# Exploring side-chain changes in a minibinder for a bacterial pyridoxamine 5'-phosphate oxidase family protein

Target sequence: MQKFDLLMEKIRNLFAVTRLAVLATDHDGSPYTSLVAFAASDDLREIYFATSKETRKYRYLKANCRVAFLVDNRSIIGGDFREGIAVTVLGMATEMHDAERESALASYAANLPDLTEFVSSPTCALFRTSVSSYSLVEEFEKISEYRFDG

Starting 90-residue minibinder: GPNLDDPDAPLDIAAFRRAILSEVHRNPEANRPRIISLVFRLYERARPQGEEIRREARRLAREIARAVARLSPNSYRRITITLMIMFGHN

Computed backbone of the complex, before any changes:
């Protein structure tokens, strides 16, 4: 198995058991973090998330599409931190509209049914993130990284 | 109970409170989708009503979270995270 395929399998396994990420946005050079529920594409090139248009994160995202996500399994592992896995995702998030939004909404709601009514509301924005890279930390200190497009 | 699904009806926070807490006490795990739906509708109905009404809705959501926490820690975690995603102004 190639190194890339092994890394992606570990990321897919993490994403299969958690739907929560810390989102980092950039507002004029200052980082801001918040919580989002996400769904990832099968090829891991895209990450989708939703937010109310009345949030601070929405305003920041409209001004600056650069984002990071932190996804980990801390809510699943007990006290054994050697089982801990954390993934950092870097990318660019843009808001989806019209037919693109409608198509992504159906897939997002299927992955996150508790949020169906929320994402269907016109006050909710749905974002598509084009992923630039993944960095995985496991076994406390083992780091793996992959970057798309060089 | 009252028709809480009708967006044209006057906002009745007490009716929302009774309906939501009933679902929580009956079965917070099985009724999670309904609890989330009712809280979402409460917030959407409260949003244009002004800060006093929005504050009352937030107080009710906190009360609901505490009731769920007493009955089912797993449902508490799922419901509170969902509400934070939906209504967090972060």
């Amino acid at each position: 198995m190639q190194k890339f395929d092994l890394l992606m399998e570990k990321i897919r396994n993490l994403f299969a058991v958690t739907r929560l990420a810390v989102l980092a946005t950039d507002h004029d050079g200052s980082p801001y973090t918040s919580l989002v529920a996400f769904a990832a594409s099968d090829d891991l090139r895209e990450i989708y998330f939703a937010t109310s248009k009345e949030t601070r994160k929405y305003r920041y995202l409209k001004a600056n599409c650069r984002v990071a996500f932190l996804v980990d399994n801390r809510s699943i592992i007990g006290g054994d931190f050697r089982e801990g896995i954390a993934v950092t995702v870097l990318g660019m998030a843009t808001e989806m509209h019209d037919a693109e939004r409608e198509s992504a909404l159906a897939s997002y709601a299927a992955n996150l049914p508790d949020l169906t009514e929320f994402v269907s509301s016109p006050t909710c924005a749905l974002f598509r993130t084009s992923v630039s890279s993944y960095s995985l930390v496991e076994e406390f200190e083992k780091i793996s990284e992959y970057r798309f497009d060089g | 109970g009252p028709n809480l699904d009708d967006p044209d009806a006057p906002l009745d926070i007490a009716a929302f409170r009774r309906a939501i807490l009933s679902e929580v006490h009956r079965n917070p795990e099985a009724n999670r989708p309904r609890i989330i739906s009712l809280v979402f509708r409460l917030y959407e109905r409260a949003r244009p009503q002004g800060e006093e009404i929005r504050r009352e809705a937030r107080r009710l959501a906190r009360e609901i979270a505490r009731a769920v926490a007493r009955l089912s820690p797993n449902s508490y975690r799922r419901i509170t995270i969902t509400l934070m995603i939906m209504f967090g102004h972060n």

The site on this oxidase family protein combines hydrophobic residues (L20, L35, A37, L115, F118), acidic ones (E54, D114, E117), and a patch around Y32, R56 and K57. The binder meets it with helix 2, helix 4 and its C-terminal loop. Below, residues belong to the binder unless marked as the target's.

All structures and binding effects here are computed estimates that await experimental confirmation. Each step is compared with the baseline, the best design so far.

## Step 1: R32->E/N90->S

R32, in helix 2, forms a salt bridge with target D114. Terminal N90 rests on target Y32 and shares a backbone hydrogen bond with target K57. The pair is predicted to leave the binder binding less tightly and is dropped. No reliable pose emerges, but glutamate plausibly repels target D114.

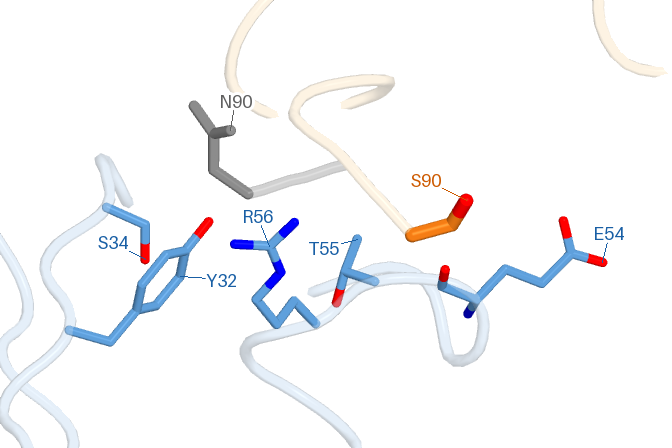
N90->S overlaid on the earlier pose near target Y32 and R56, with the old side chain gray, the new orange and target residues blue. Only one of the repeated predictions is pictured each time, with dashes for its possible hydrogen bonds; the text goes by what most predictions agree on, which may be fewer bonds.

## Step 2: F40->Y/E44->S

In helix 2, F40 lies against target E117 and F118, while E44 grazes target S121 and T123. These changes are expected to impair binding, so the baseline stands. The variant's placement is uncertain, leaving the cause unclear.

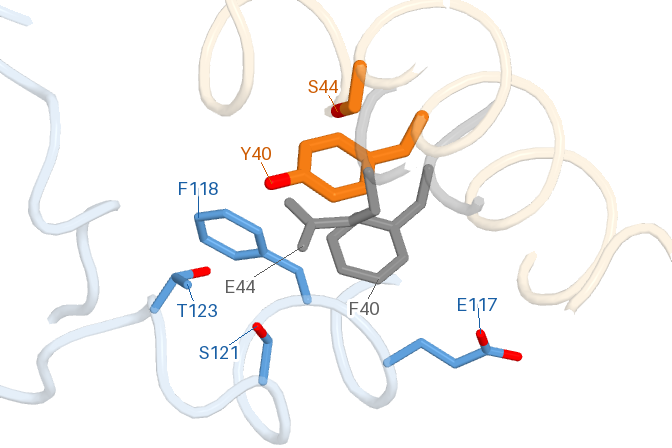
F40->Y/E44->S beside target E117, F118, S121 and T123.

## Step 3: S37->I/R41->K

Both helix 2 residues engage target E117, S37 by a hydrogen bond and R41 by a salt bridge. The variant loses much predicted affinity and is discarded. Its pose is unresolved, though isoleucine cannot replace serine's hydroxyl, and lysine may reach the acid less well.

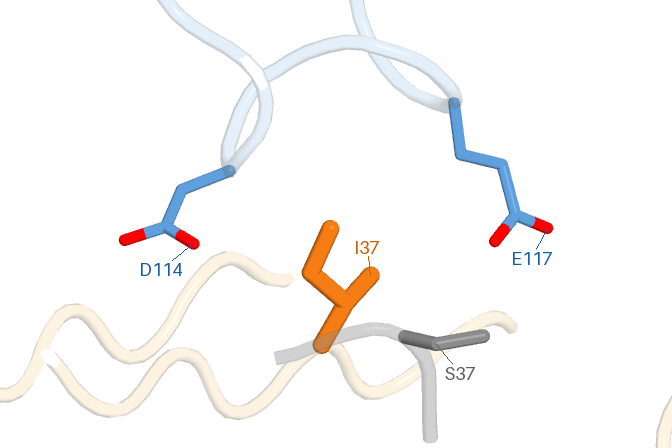
S37->I overlaid on the earlier pose near target D114 and E117.

## Step 4: G50->S/M84->I

Loop residue G50 has no lasting target contact, and M84 in helix 4 only brushes target L35. With both changes, the binder is predicted to bind far more tightly, and this becomes the baseline.

I84 now sits against target L35, while S50 still has no steady partner. Y43 and I85 gain contact with target F118, and N90 adds a backbone hydrogen bond to target R56, although M86 leaves target L115. Branched isoleucine may seat the helix better, but serine could also contribute by restraining the loop.

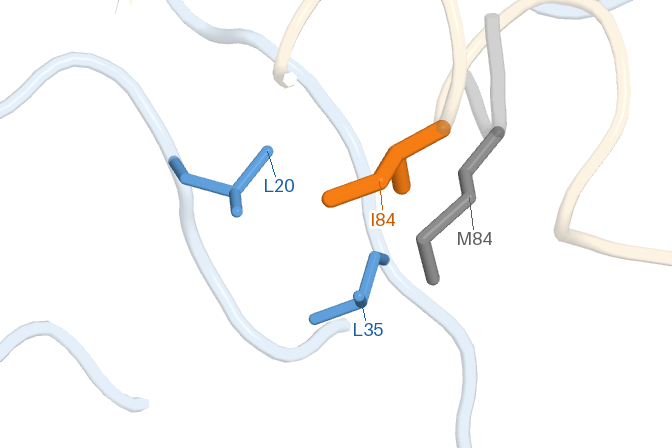
M84->I beside target L20 and L35.

## Step 5: F40->D/R78->E/H89->L

F40 contacts target E117 and F118, R78 in helix 4 pairs with target D114, and loop residue H89 has no consistent partner. Computed affinity falls sharply, and the changes are rejected. There is no dependable pose, but the new acids probably face repulsion from the target's own.

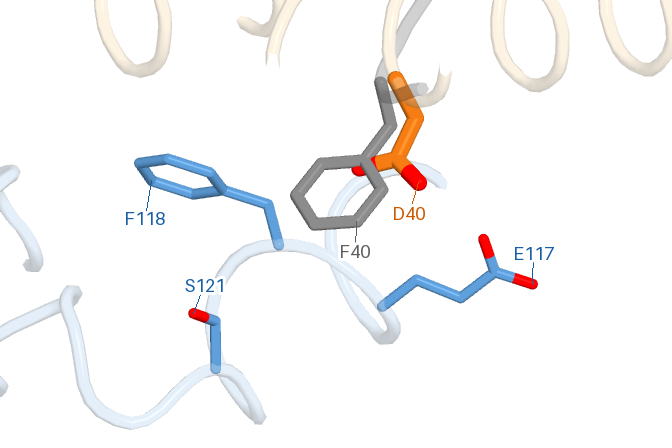
F40->D beside target E117, F118 and S121.

## Step 6: I36->V/F40->Y

I36, in helix 2, leans on target D114, and F40 on target E117 and F118. This variant is predicted to bind about as tightly as the baseline, which stays. V36 and Y40 keep the same partners, suggesting that a smaller branched residue and an added ring hydroxyl are tolerated together.

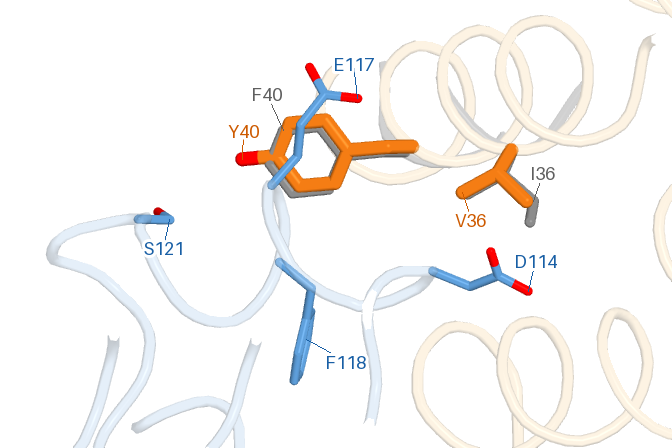
I36->V/F40->Y beside target D114, E117 and F118.

## Step 7: T82->I/H89->F

T82, in helix 4, skims target D114 and L115, while H89 lacks a steady contact. The pair is expected to leave binding about as tight, and is not kept. I82 presses on both target residues, and F89 meets target S34 and L35, its backbone hydrogen-bonding to target K57. Extra contacts need not bring a predicted gain.

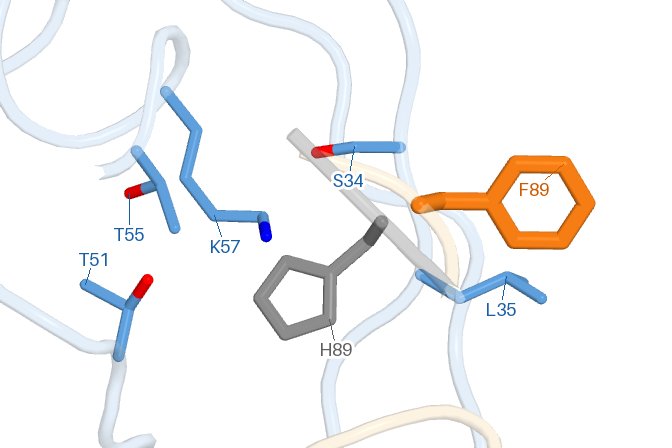
H89->F beside target S34, L35 and K57.

## Step 8: Y43->F/I85->M/H89->D

Y43, in helix 2, touches target F118. I85, in helix 4, nestles among target V36, A37, L115 and F118, and H89 remains unengaged. These changes greatly impair predicted binding and are dropped.

The pose shifts. D89 gains hydrogen bonds and a salt bridge with target K57, but F43 disengages, M85 leaves target L115 and F118, and I84 loses target L35. The lost hydrophobic packing may outweigh the polar gains.

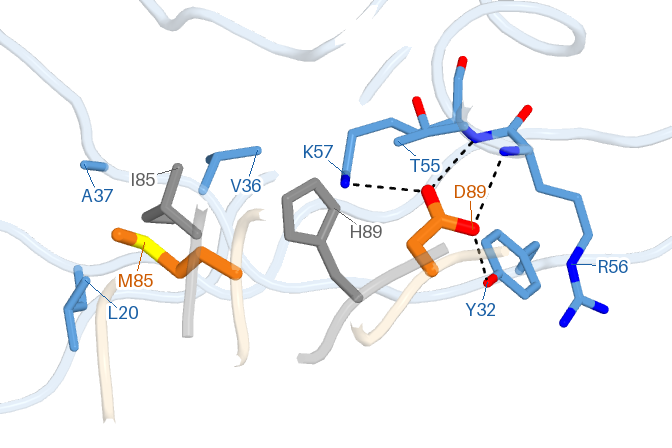
I85->M/H89->D beside target L20, Y32, A37, R56 and K57.

## Step 9: I84->W/N90->Q

I84 contacts target L35, and N90 bonds backbone to backbone with target R56 and K57. The variant loses predicted affinity and is set aside. Those interactions survive, and Q90 adds a hydrogen bond to target Y32, so the contacts do not explain the loss.

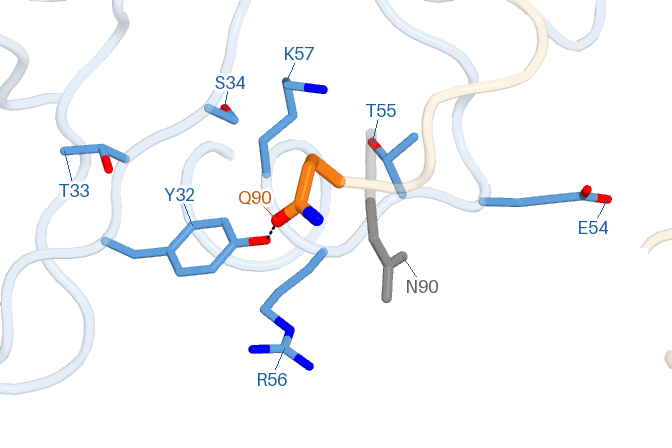
N90->Q beside target Y32, S34, R56 and K57.

## Step 10: I36->V/F40->L/M86->V

I36 touches target D114, F40 touches target E117 and F118, and M86 in helix 4 shares target F118. With these changes, modelled binding is far looser, so the baseline holds. The partners persist, but smaller side chains may fit them less snugly. Since I36->V was tolerated in step 6, the other changes are likelier causes.

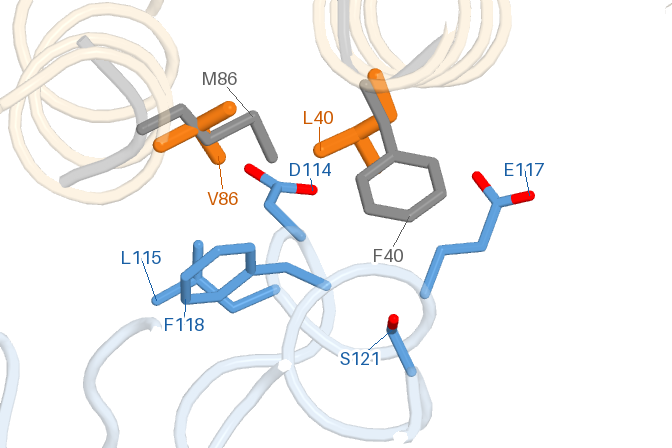
F40->L/M86->V beside target L115, E117 and F118.

## Step 11: N27->D/T82->V/I85->V

Loop residue N27 has no stable target contact, T82 grazes target D114 and L115, and I85 meets target V36, A37, L115 and F118. Predicted affinity increases, and all three changes join the baseline.

V82 settles against target D114 and L115, V85 retains target L115 and F118, and D27 remains unengaged. R32 loses its salt bridge. Replacing threonine's hydroxyl with a methyl may suit target L115, but T82->I brought no gain in step 7, and no change here is tested alone.

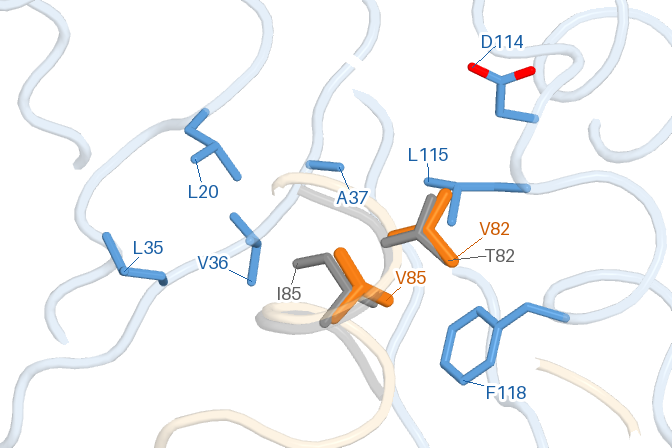
T82->V/I85->V beside target A37, D114, L115 and F118.

## Step 12: R78->H/M86->Y/N90->Y

R78 pairs with target D114, M86 touches target F118, and N90 bonds to the backbone of target R56 and K57. This variant is predicted to bind far less tightly than the baseline and is rejected. Y86 adds contact with target L115, but H78 loses the salt bridge and Y90 the backbone bonds, probably a poor trade.

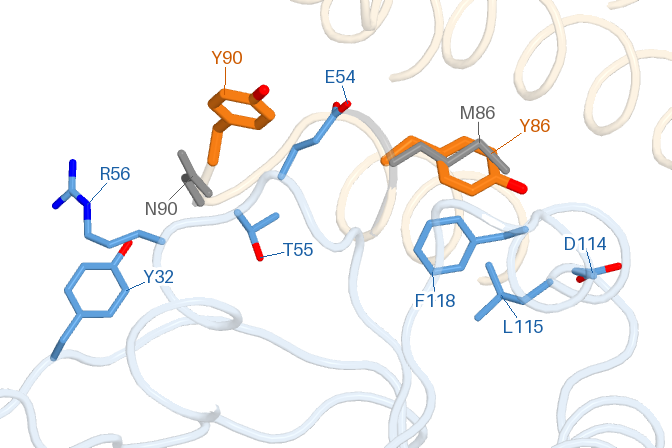
M86->Y/N90->Y beside target T55, R56, L115 and F118.

## Step 13: F40->G/I81->T/I84->M

F40 covers target E117 and F118. In helix 4, I81 meets target R19 and L20, and I84 target L35. The changes are expected to leave binding much weaker and are discarded. All three replacements make only glancing contact, suggesting that both helices lose useful packing.

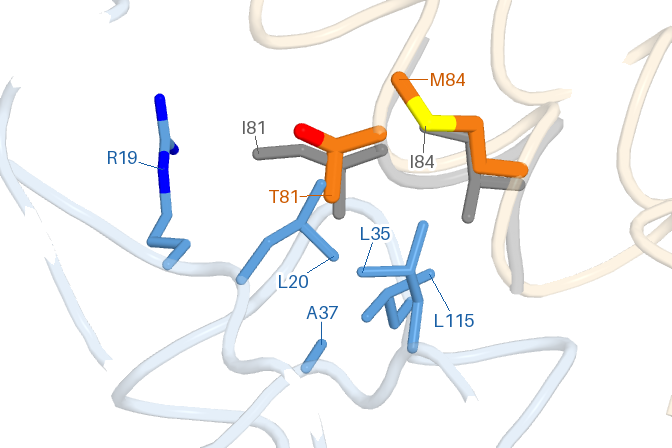
I81->T/I84->M beside target R19, L20 and L35.

## Step 14: F40->Y/I84->W/M86->V

F40 and M86 both touch target F118, and I84 touches target L35. The combination severely impairs computed binding, so the baseline remains. The replacements keep their partners, but Y43 loses target F118. Disturbed packing around that ring may contribute, and both I84->W and M86->V appeared in earlier losing variants.

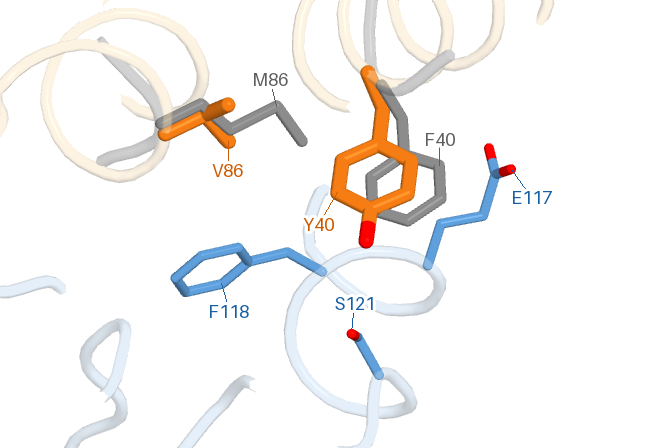
F40->Y/M86->V beside target E117, F118 and S121.

## Step 15: I36->A/F40->Y/Y43->M

Along helix 2, I36 meets target D114, while F40 and Y43 share target F118. The variant loses much of its predicted affinity and is dropped. A36 and Y40 hold their contacts, but M43 disengages. R32 and R41 gain salt bridges as R78 loses its own, which apparently cannot offset the reduced packing.

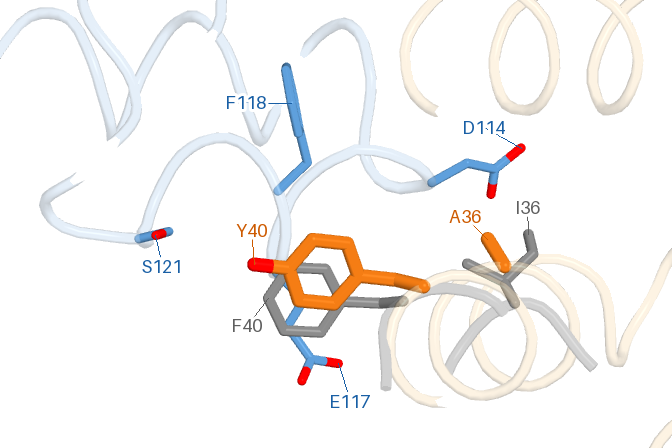
I36->A/F40->Y beside target D114, E117 and F118.

## Step 16: I36->N/F40->N/V85->W

I36 rests on target D114, F40 on target E117 and F118, and V85 on target L115 and F118. Once changed, the binder is predicted to bind far more loosely, and the baseline stays. No trustworthy pose results, but the asparagines remove hydrophobic surface, and tryptophan may crowd valine's space.

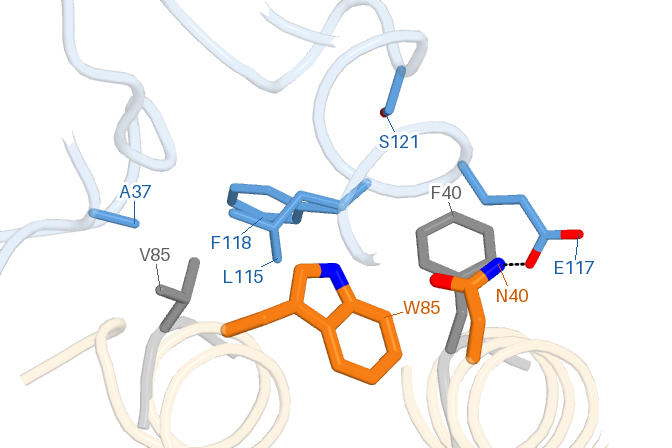
F40->N/V85->W beside target A37, L115, E117 and F118.

## Step 17: F40->L/N90->L

F40 contacts target E117 and F118, while N90 holds the backbone of target R56 and K57. Modelled affinity drops steeply, and the pair is rejected. L40 keeps only target E117, and L90 has no steady contact. Losing both the aromatic contact and the terminal hydrogen bonds is a likely reason.

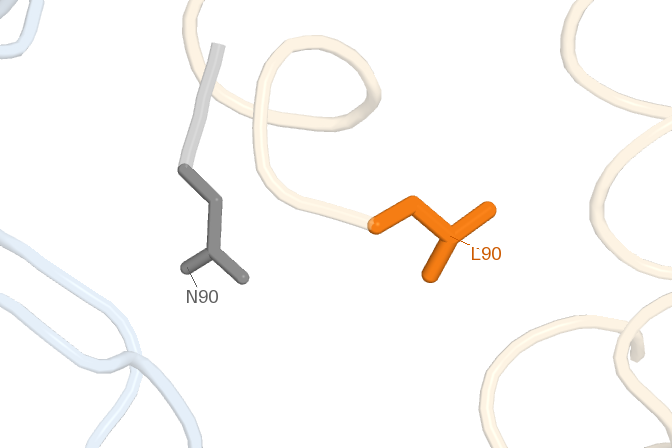
N90->L with the old binder overlaid on the new pose and no target residue near enough to draw.

## Step 18: Y43->D/I84->F

Y43 lies against target F118, and I84 against target L35. This variant is expected to bind much less tightly than the baseline and is not kept. Its pose is uncertain, though aspartate seems a poor neighbor for a hydrophobic ring in an acidic region.

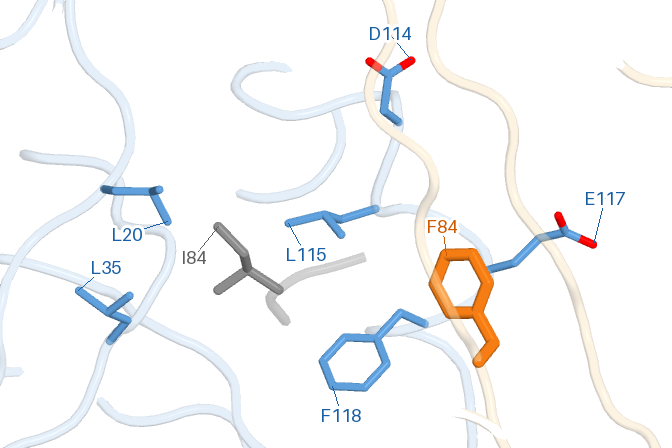
I84->F overlaid on the earlier pose near target L20, L35, L115 and F118.

## Step 19: I36->N/Y43->M/I84->F

I36, Y43 and I84 touch target D114, F118 and L35, respectively. The changes leave predicted binding far weaker and are discarded. N36 adds a hydrogen bond to target D114 and F84 retains target L35, but M43 only brushes target F118. As in step 15, losing the tyrosine may be costly.

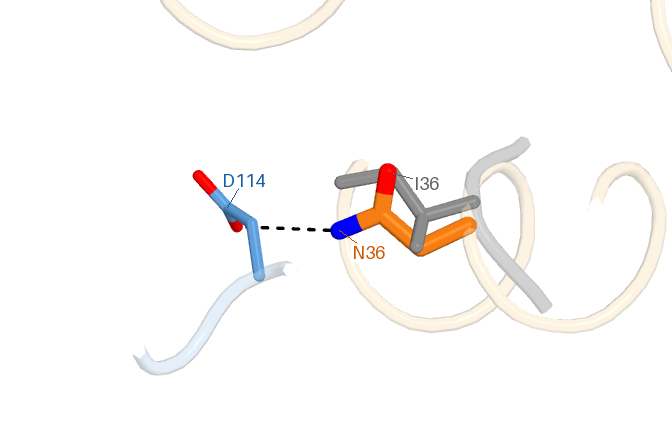
I36->N beside target D114.

## The final design: N27->D/G50->S/T82->V/M84->I/I85->V

The best design is the step 11 variant, which includes the changes from step 4. It is predicted to bind far better than the start, with a confidently modelled interface.

Final sequence: GPNLDDPDAPLDIAAFRRAILSEVHRDPEANRPRIISLVFRLYERARPQSEEIRREARRLAREIARAVARLSPNSYRRITIVLIVMFGHN

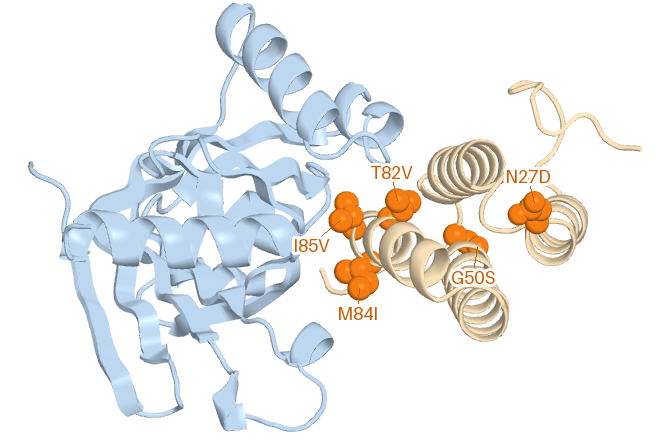
The final complex, with the target pale blue, the binder pale orange and side chains that differ from the start as orange spheres.

## What this target wants from a binder

The predictions favor surrounding target F118 with an aromatic residue at 40, tyrosine at 43, valine at 85 and methionine at 86. Along helix 4, they favor branched hydrophobic side chains: I81 against target L20, V82 against target L115 and I84 against target L35. Around this core, the preferred design has isoleucine at 36 (valine appears tolerated), R47 and R78 paired with target E54 and D114, and N90 bonded to the backbone of target R56 and K57.

The predictions argue against acids facing the target's acidic patch, nonaromatic residues at 40, replacement of Y43 or N90, and bulky rings at 84 or 85. Because changes always came in groups, these preferences are inferred, but added polar contacts repeatedly fail to make up for lost hydrophobic packing.